A minibinder for the molybdopterin synthase sulfur carrier subunit

How does a helical protein grip a surface where greasy side chains lie among charges and exposed backbone? Covering nonpolar groups is favorable, but polar groups stripped of water need new partners. This is the problem posed by the molybdopterin synthase sulfur carrier subunit from a Planctomycetaceae bacterium. All structures and binding effects here are computed, not measured.

Target sequence: MTVKVCFEAQLRVAAGVEFVEVPLTDGDSVADVLRAASVAVPASVSDRLFAEDGSVRTSLLIFWNEIPVSARQCSTEGARTGDTIVVCPPIAGG

Starting binder, 88 residues: SEARFRQALSIMERRAARKGLSESRRARREAKGAAGALDAINYEDEAELERLVRLAREYVERRLPPELREEARRSIDEVRERRLRELQ

Predicted structure:
Amino acid sequence: MTVKVCFEAQLRVAAGVEFVEVPLTDGDSVADVLRAASVAVPASVSDRLFAEDGSVRTSLLIFWNEIPVSARQCSTEGARTGDTIVVCPPIAGG
Amino acid sequence: SEARFRQALSIMERRAARKGLSESRRARREAKGAAGALDAINYEDEAELERLVRLAREYVERRLPPELREEARRSIDEVRERRLRELQ
Repeated sequence: MTVKVCFEAQLRVAAGVEFVEVPLTDGDSVADVLRAASVAVPASVSDRLFAEDGSVRTSLLIFWNEIPVSARQCSTEGARTGDTIVVCPPIAGG
Repeated sequence: SEARFRQALSIMERRAARKGLSESRRARREAKGAAGALDAINYEDEAELERLVRLAREYVERRLPPELREEARRSIDEVRERRLRELQ
């Protein structure tokens, strides 16, 4: 049971890999999966994914199975086996 | 927030193109993506939400074949209703 977390743009550079596969535990939210993925890559990635309070940064663009979702949804939505989560950093200048 | 909305849709579209998805598969993603992108925004007030809802509806009318428009409209309406409640 795994979930694929893909890093795009500057996050891919920081991560050093295109993606990681994260073991899924029943009840894991998308945010739980993102946190597990951050452990498998350099710590600088974690700083770009999570705010100081541990929440997923609202500035990220996140795609759950290719559909845009909010950082808030990531904390409430349960991940499923075979899901793909893509994280992109925000584009400067809005 | 308009730029973020457009950026989310642009990335979704580019990823579908890179995968070589057919027009039919792209349209189905676009039908879900409009509501998804709308839901991905942090709204300060009702006026901002309504502006973005209009953009999402325009996207649906411009890009989707007729058979997918009603589903997409319902999804946008559901997001709008939920986000209005959150702003209260």

The site joins the target's strand residues L61, F63, V86 and C88 to the loop residues I67 and P68, with two acids, E8 and E66, nearby. The binder meets it mainly through its first two helices. Every mutation is in the binder, and each variant is compared with the parent, the best design up to that point.

Is predicted binding lower or higher after I11F+D39E? I11, in helix 1, rests on the target's F63 and C88, while D39, in helix 2, grazes the target's S70 and Q73. Lower. The variant cannot be placed reliably on the target. A phenyl ring may be too large for position 11, though the longer acid could also contribute.

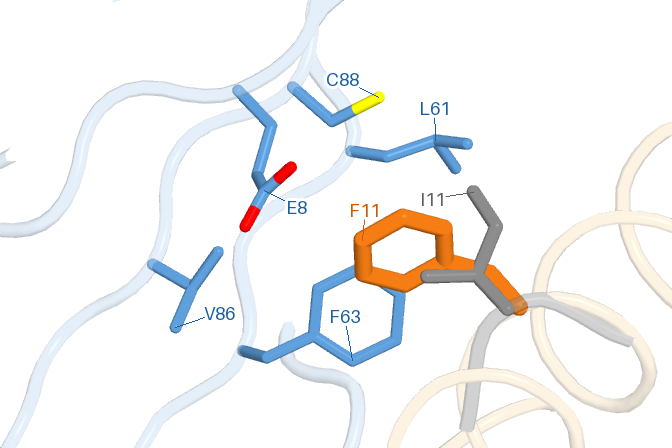
I11F, with the old side chain in gray, the new one in orange, and target residues including F63 and C88 in blue. Dashes in these pictures mark polar contacts in a single prediction; the text goes by what most predictions agree on, which may be fewer bonds.

Could P66E, in helix 4, give the binder a tighter modelled hold? The proline has no lasting contact with the target. No, the hold stays similar. The glutamate finds no steady partner either, which probably explains the indifference. The parent is unchanged.

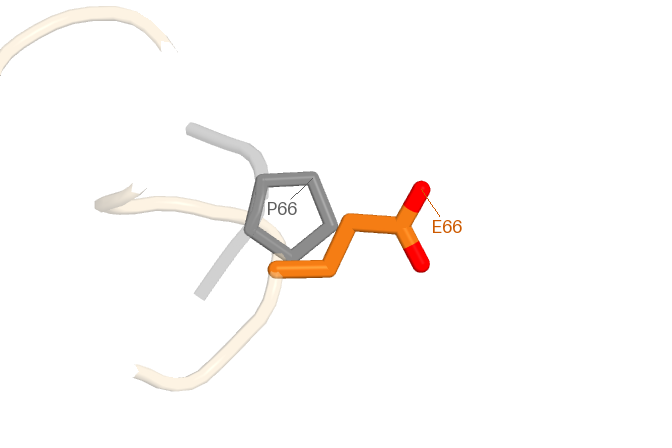
P66E, with no target residue near enough to be drawn.

If we introduce D45I, at a loop position with no consistent target contact, should we expect improvement? No, expect a steep decline. No dependable complex emerges, and the contacts do not explain why. Aspartates often stabilize turns and helix starts, so the binder's own shape may suffer.

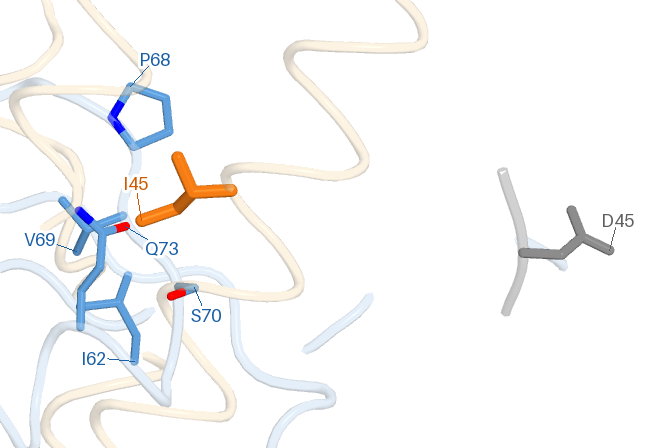
D45I laid onto the parent's pose, near the target's P68, V69, S70 and Q73.

Is R18L harmful or helpful to the predicted complex? R18, in helix 1, only brushes the target's E8. Very harmful. The binder's placement becomes uncertain. Charges attract even without close contact, so the arginine may supply a pull toward E8 that leucine cannot.

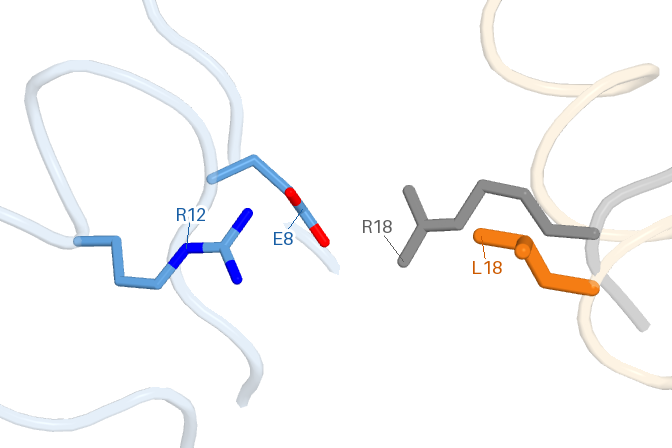
R18L beside the target's E8 and R12.

Does A3I+R15K improve predicted binding, or is it a liability? Both lie in helix 1: A3 has no regular partner, while R15 forms salt bridges with the target's E8 and E66 and lies against V86. It is a liability, leaving no trustworthy binding arrangement. Lysine keeps the charge but lacks the broad guanidinium group that may be needed to span two acids. The effect of A3I cannot be separated out.

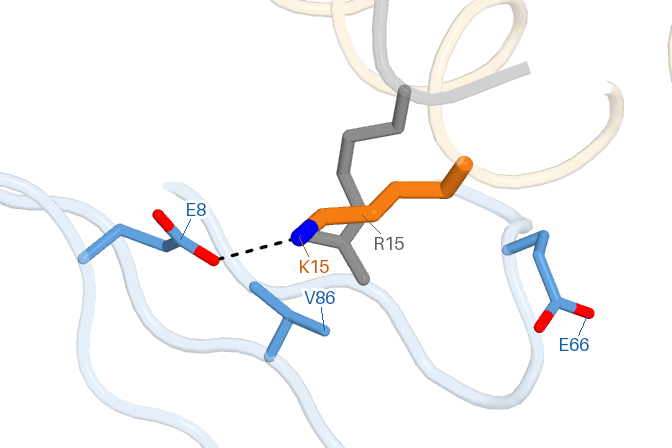
R15K among the target's E8, E66 and V86.

How is R29F+A40G predicted to bind compared with the parent? In helix 2, R29 lies along the target's E66 and pairs with its charge, and A40 lightly touches the target's V69 and S70. Far more weakly, with no well-defined placement. A rigid ring may fit poorly beside E66, and glycine tends to loosen helices. Either could be responsible.

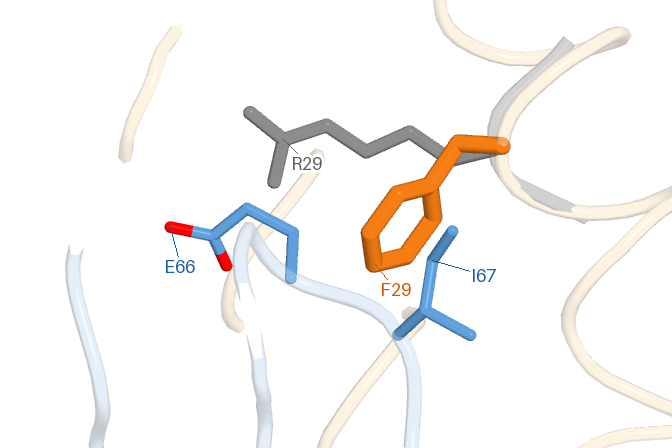
R29F next to the target's E66 and I67.

Does predicted binding fall or rise with R4F+I11R? R4, in helix 1, hydrogen-bonds to the target's backbone at T58, S59 and L60 and leans on L61, while I11 covers the target's F63 and C88. It falls sharply, and the docking is unresolved. Pressing a charge onto a nonpolar patch is a plausible cause, although the ring at position 4 may also fit badly.

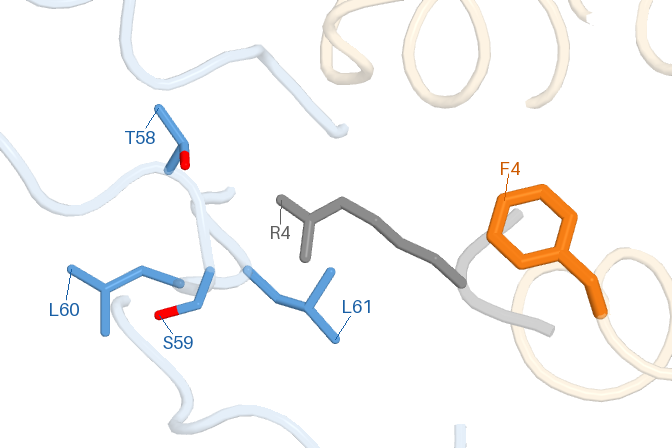
R4F laid onto the parent's pose, by the target's T58, S59, L60 and L61.

Could Q7V+R83D tighten the modelled hold? Q7, in helix 1, sits against the target's L61 and I91, and R83, in helix 4, lies near the like charge of the target's R72. No, the hold is much looser, and no convincing complex forms. An acid near R72 looks sensible electrostatically, so suspicion falls on the short, branched valine, but neither mutation is tested alone.

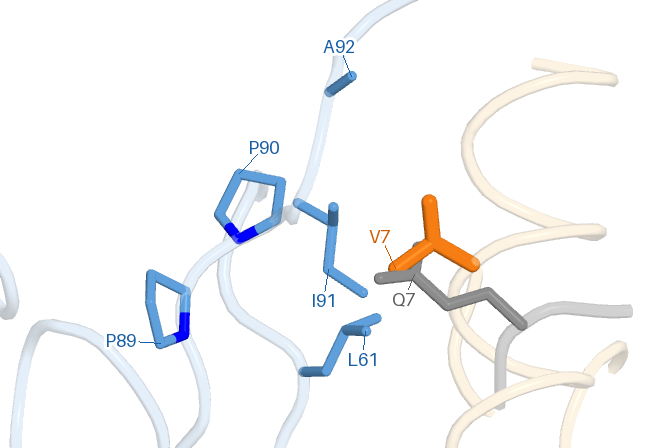
Q7V near the target's L61, P89, P90 and I91.

Should we expect improvement from R29M, which replaces the arginine that lies along the target's E66 and forms a salt bridge with it? No, expect no meaningful change. Methionine touches both E66 and I67 of the target. The salt bridge thus appears dispensable when a long, flexible chain adds nonpolar contact. The starting design remains the parent.

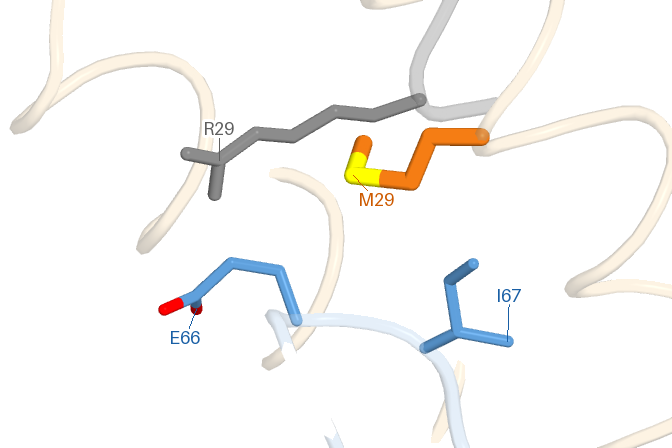
R29M alongside the target's E66 and I67.

Is R4M+K19Q harmful or helpful to the modelled complex? R4 bonds to the target's backbone from T58 to L60 and touches L61, and K19, in helix 1, makes a salt bridge with the target's E66. Very helpful, and this variant becomes the parent. M4 settles against the target's S59 and L61, Q19 hydrogen-bonds to E66, and binder A8 gains contact with the target's F63.

Methionine may cover L61 without the cost of removing water from a charge, while glutamine keeps a polar link to an acid already served by binder R15 and R29. The credit belongs to the pair, since neither mutation is isolated.

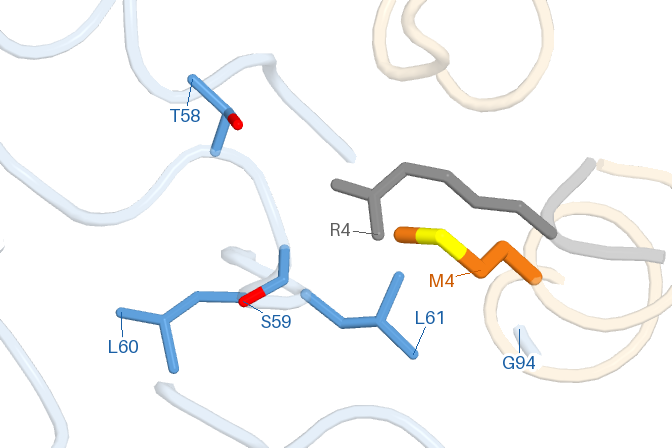
R4M by the target's T58, S59, L60 and L61.

Does I11V improve predicted binding, or is it a liability? The isoleucine contacts the target's F63 and C88. It improves binding and is carried forward, joining R4M+K19Q in the parent. Valine keeps F63 but gives up C88, and binder Q7 gains a hydrogen bond to the target's P89 backbone. Losing one carbon may let helix 1 seat more comfortably, which would fit the declines with phenylalanine and arginine here.

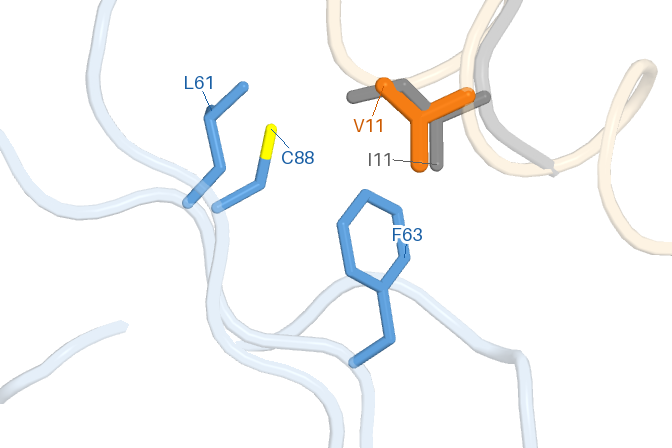
I11V facing the target's L61, F63 and C88.

How does R29H+K32N compare with this parent in predicted binding? R29 pairs with the target's E66, and K32, also in helix 2, lies against the target's I67. It binds much more weakly, and its position on the target is unclear. Both replacements are shorter, and since methionine is tolerated at 29, lost reach seems likelier than lost charge at that position. How the two share the damage is unknown.

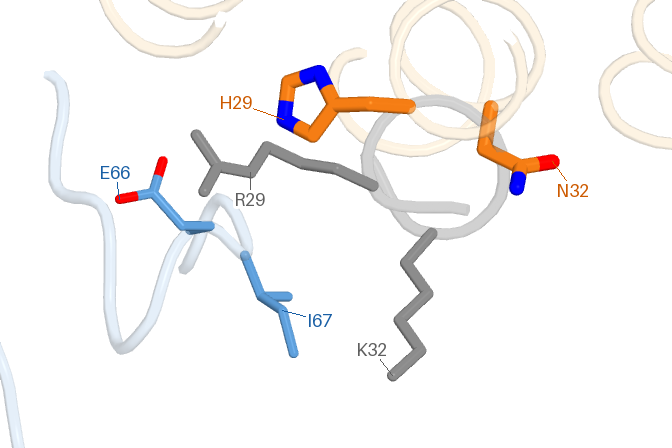
R29H+K32N near the target's E66 and I67.

Is predicted binding lower or higher after A8V? This helix 1 alanine nestles against the target's F63 and P68. Lower. Valine keeps both and adds the target's L61, but binder A37 loses its contact with P68. The extra bulk probably wedges helix 2 away, so a local gain can cost the interface as a whole.

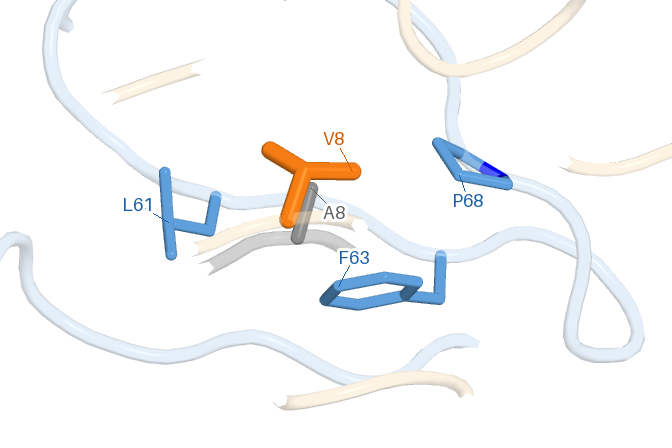
A8V among the target's L61, F63 and P68.

Could Q19Y give a tighter computed hold? The glutamine donates a hydrogen bond to the target's E66. No, a far looser one, with no reliable placement. Tyrosine can also donate a hydrogen bond, but its bulky, rigid ring may be unable to bring the hydroxyl to the right spot.

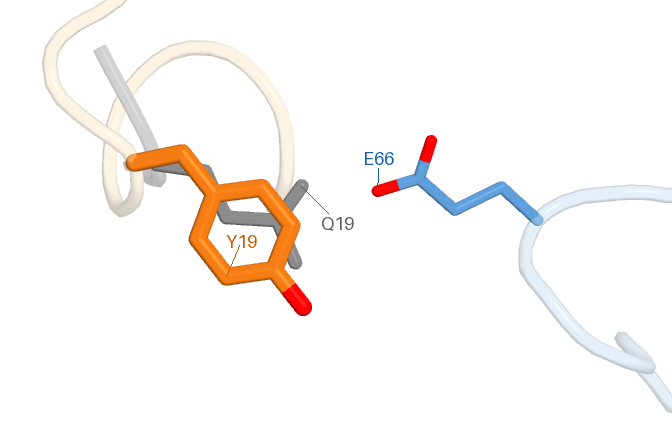
Q19Y beside the target's E66.

If we introduce A8L+A40K, should we expect the binder to improve? A8 meets the target's F63 and P68, and in this parent A40 rests on the target's V69. No, expect a large decline. The binder has no clear position on the target. Leucine probably worsens the crowding suggested by valine at 8, though a long, charged lysine at 40 may clash too.

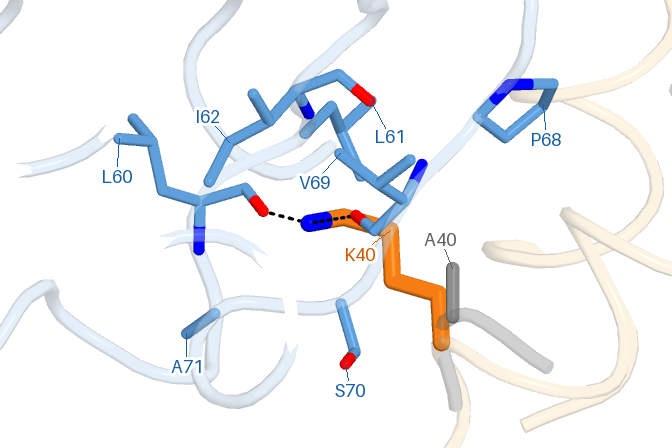
A40K near the target's I62, P68, V69 and S70.

Is R15L+A37I harmful or helpful to the predicted complex? R15 bridges the target's E8 and E66 and touches V86, while A37, in helix 2, sits on the target's P68. Severely harmful, and no credible complex results. Leucine cannot pair with either acid, and isoleucine adds bulk at a close contact, so both are plausible culprits.

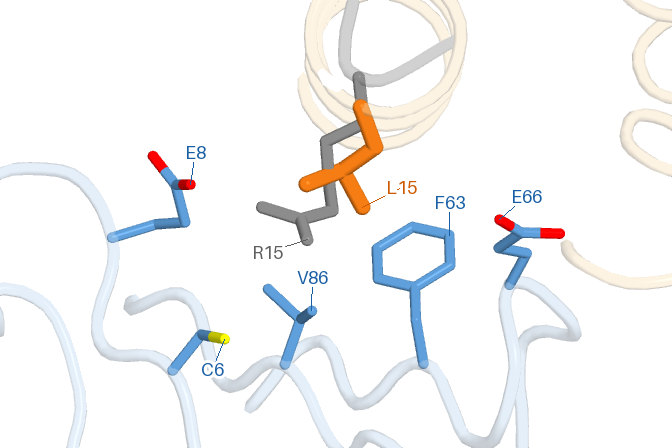
R15L near the target's E8, E66 and V86.

Is Q19M+R83A a predicted improvement or a liability? Q19 hydrogen-bonds to the target's E66, and R83 sits close to the target's positively charged R72. A serious liability. M19 still touches E66, as binder R15 now does with nonpolar contact too, but the hydrogen bond is gone, and A83 has no steady partner. Covering a carboxylate without bonding to it may be the cost, though R83A could contribute.

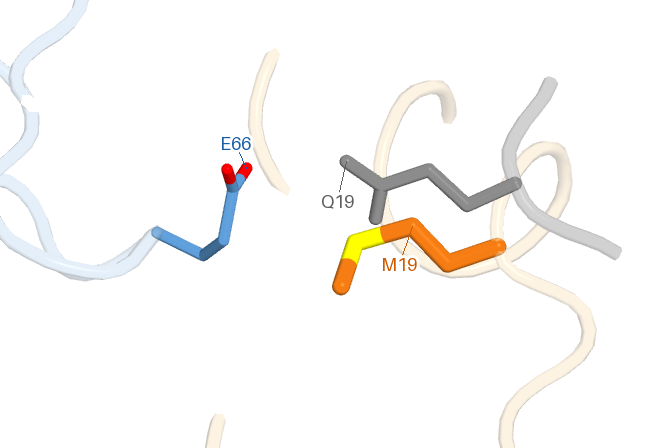
Q19M beside the target's E66.

The best design overall therefore carries R4M+I11V+K19Q. It is predicted to bind far better than the start, and its interface is modelled with confidence.

Final binder: SEAMFRQALSVMERRAARQGLSESRRARREAKGAAGALDAINYEDEAELERLVRLAREYVERRLPPELREEARRSIDEVRERRLRELQ

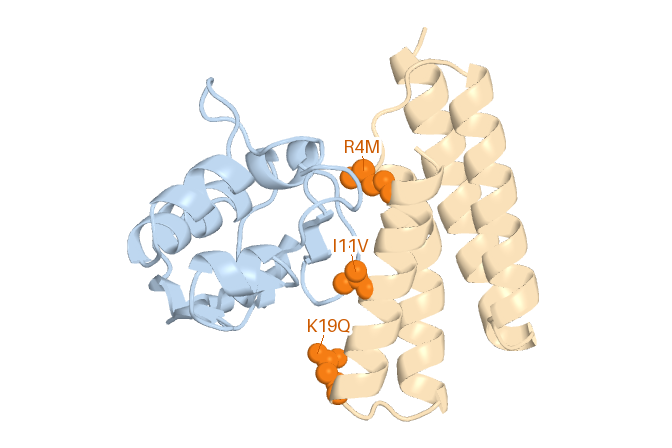
The final complex, with the target in pale blue, the binder in pale orange and the side chains that differ from the start as orange spheres.

What, then, does this target want? Over its L61, F63 and P68, the predictions favor a close nonpolar fit: flexible methionine at binder position 4, alanine at 8 and valine at 11. Binder Q7 complements these by touching the target's L61, P90 and I91 and hydrogen-bonding to the backbone of P89 and I91. Binder A37 and A40 lie on the target's P68 and V69, although the case for keeping them small rests on paired mutations.

Around the target's E8 and E66, the predictions favor arginines at binder positions 15 and 18, both salt-bridged to E8 in the final model, and a slim hydrogen-bond donor such as glutamine at 19. Long, flexible chains appear to suit 29 and 32, along the target's E66 and I67. Binder E86 pairs with the target's R72, and neither variant that removes the neighboring binder R83 helps.

The predictions argue against extra bulk at 8 or 11, an aromatic ring at 19, and nonpolar replacements for the residues at 15, 18 and 19. They also favor keeping binder D45, despite its lack of a steady target contact.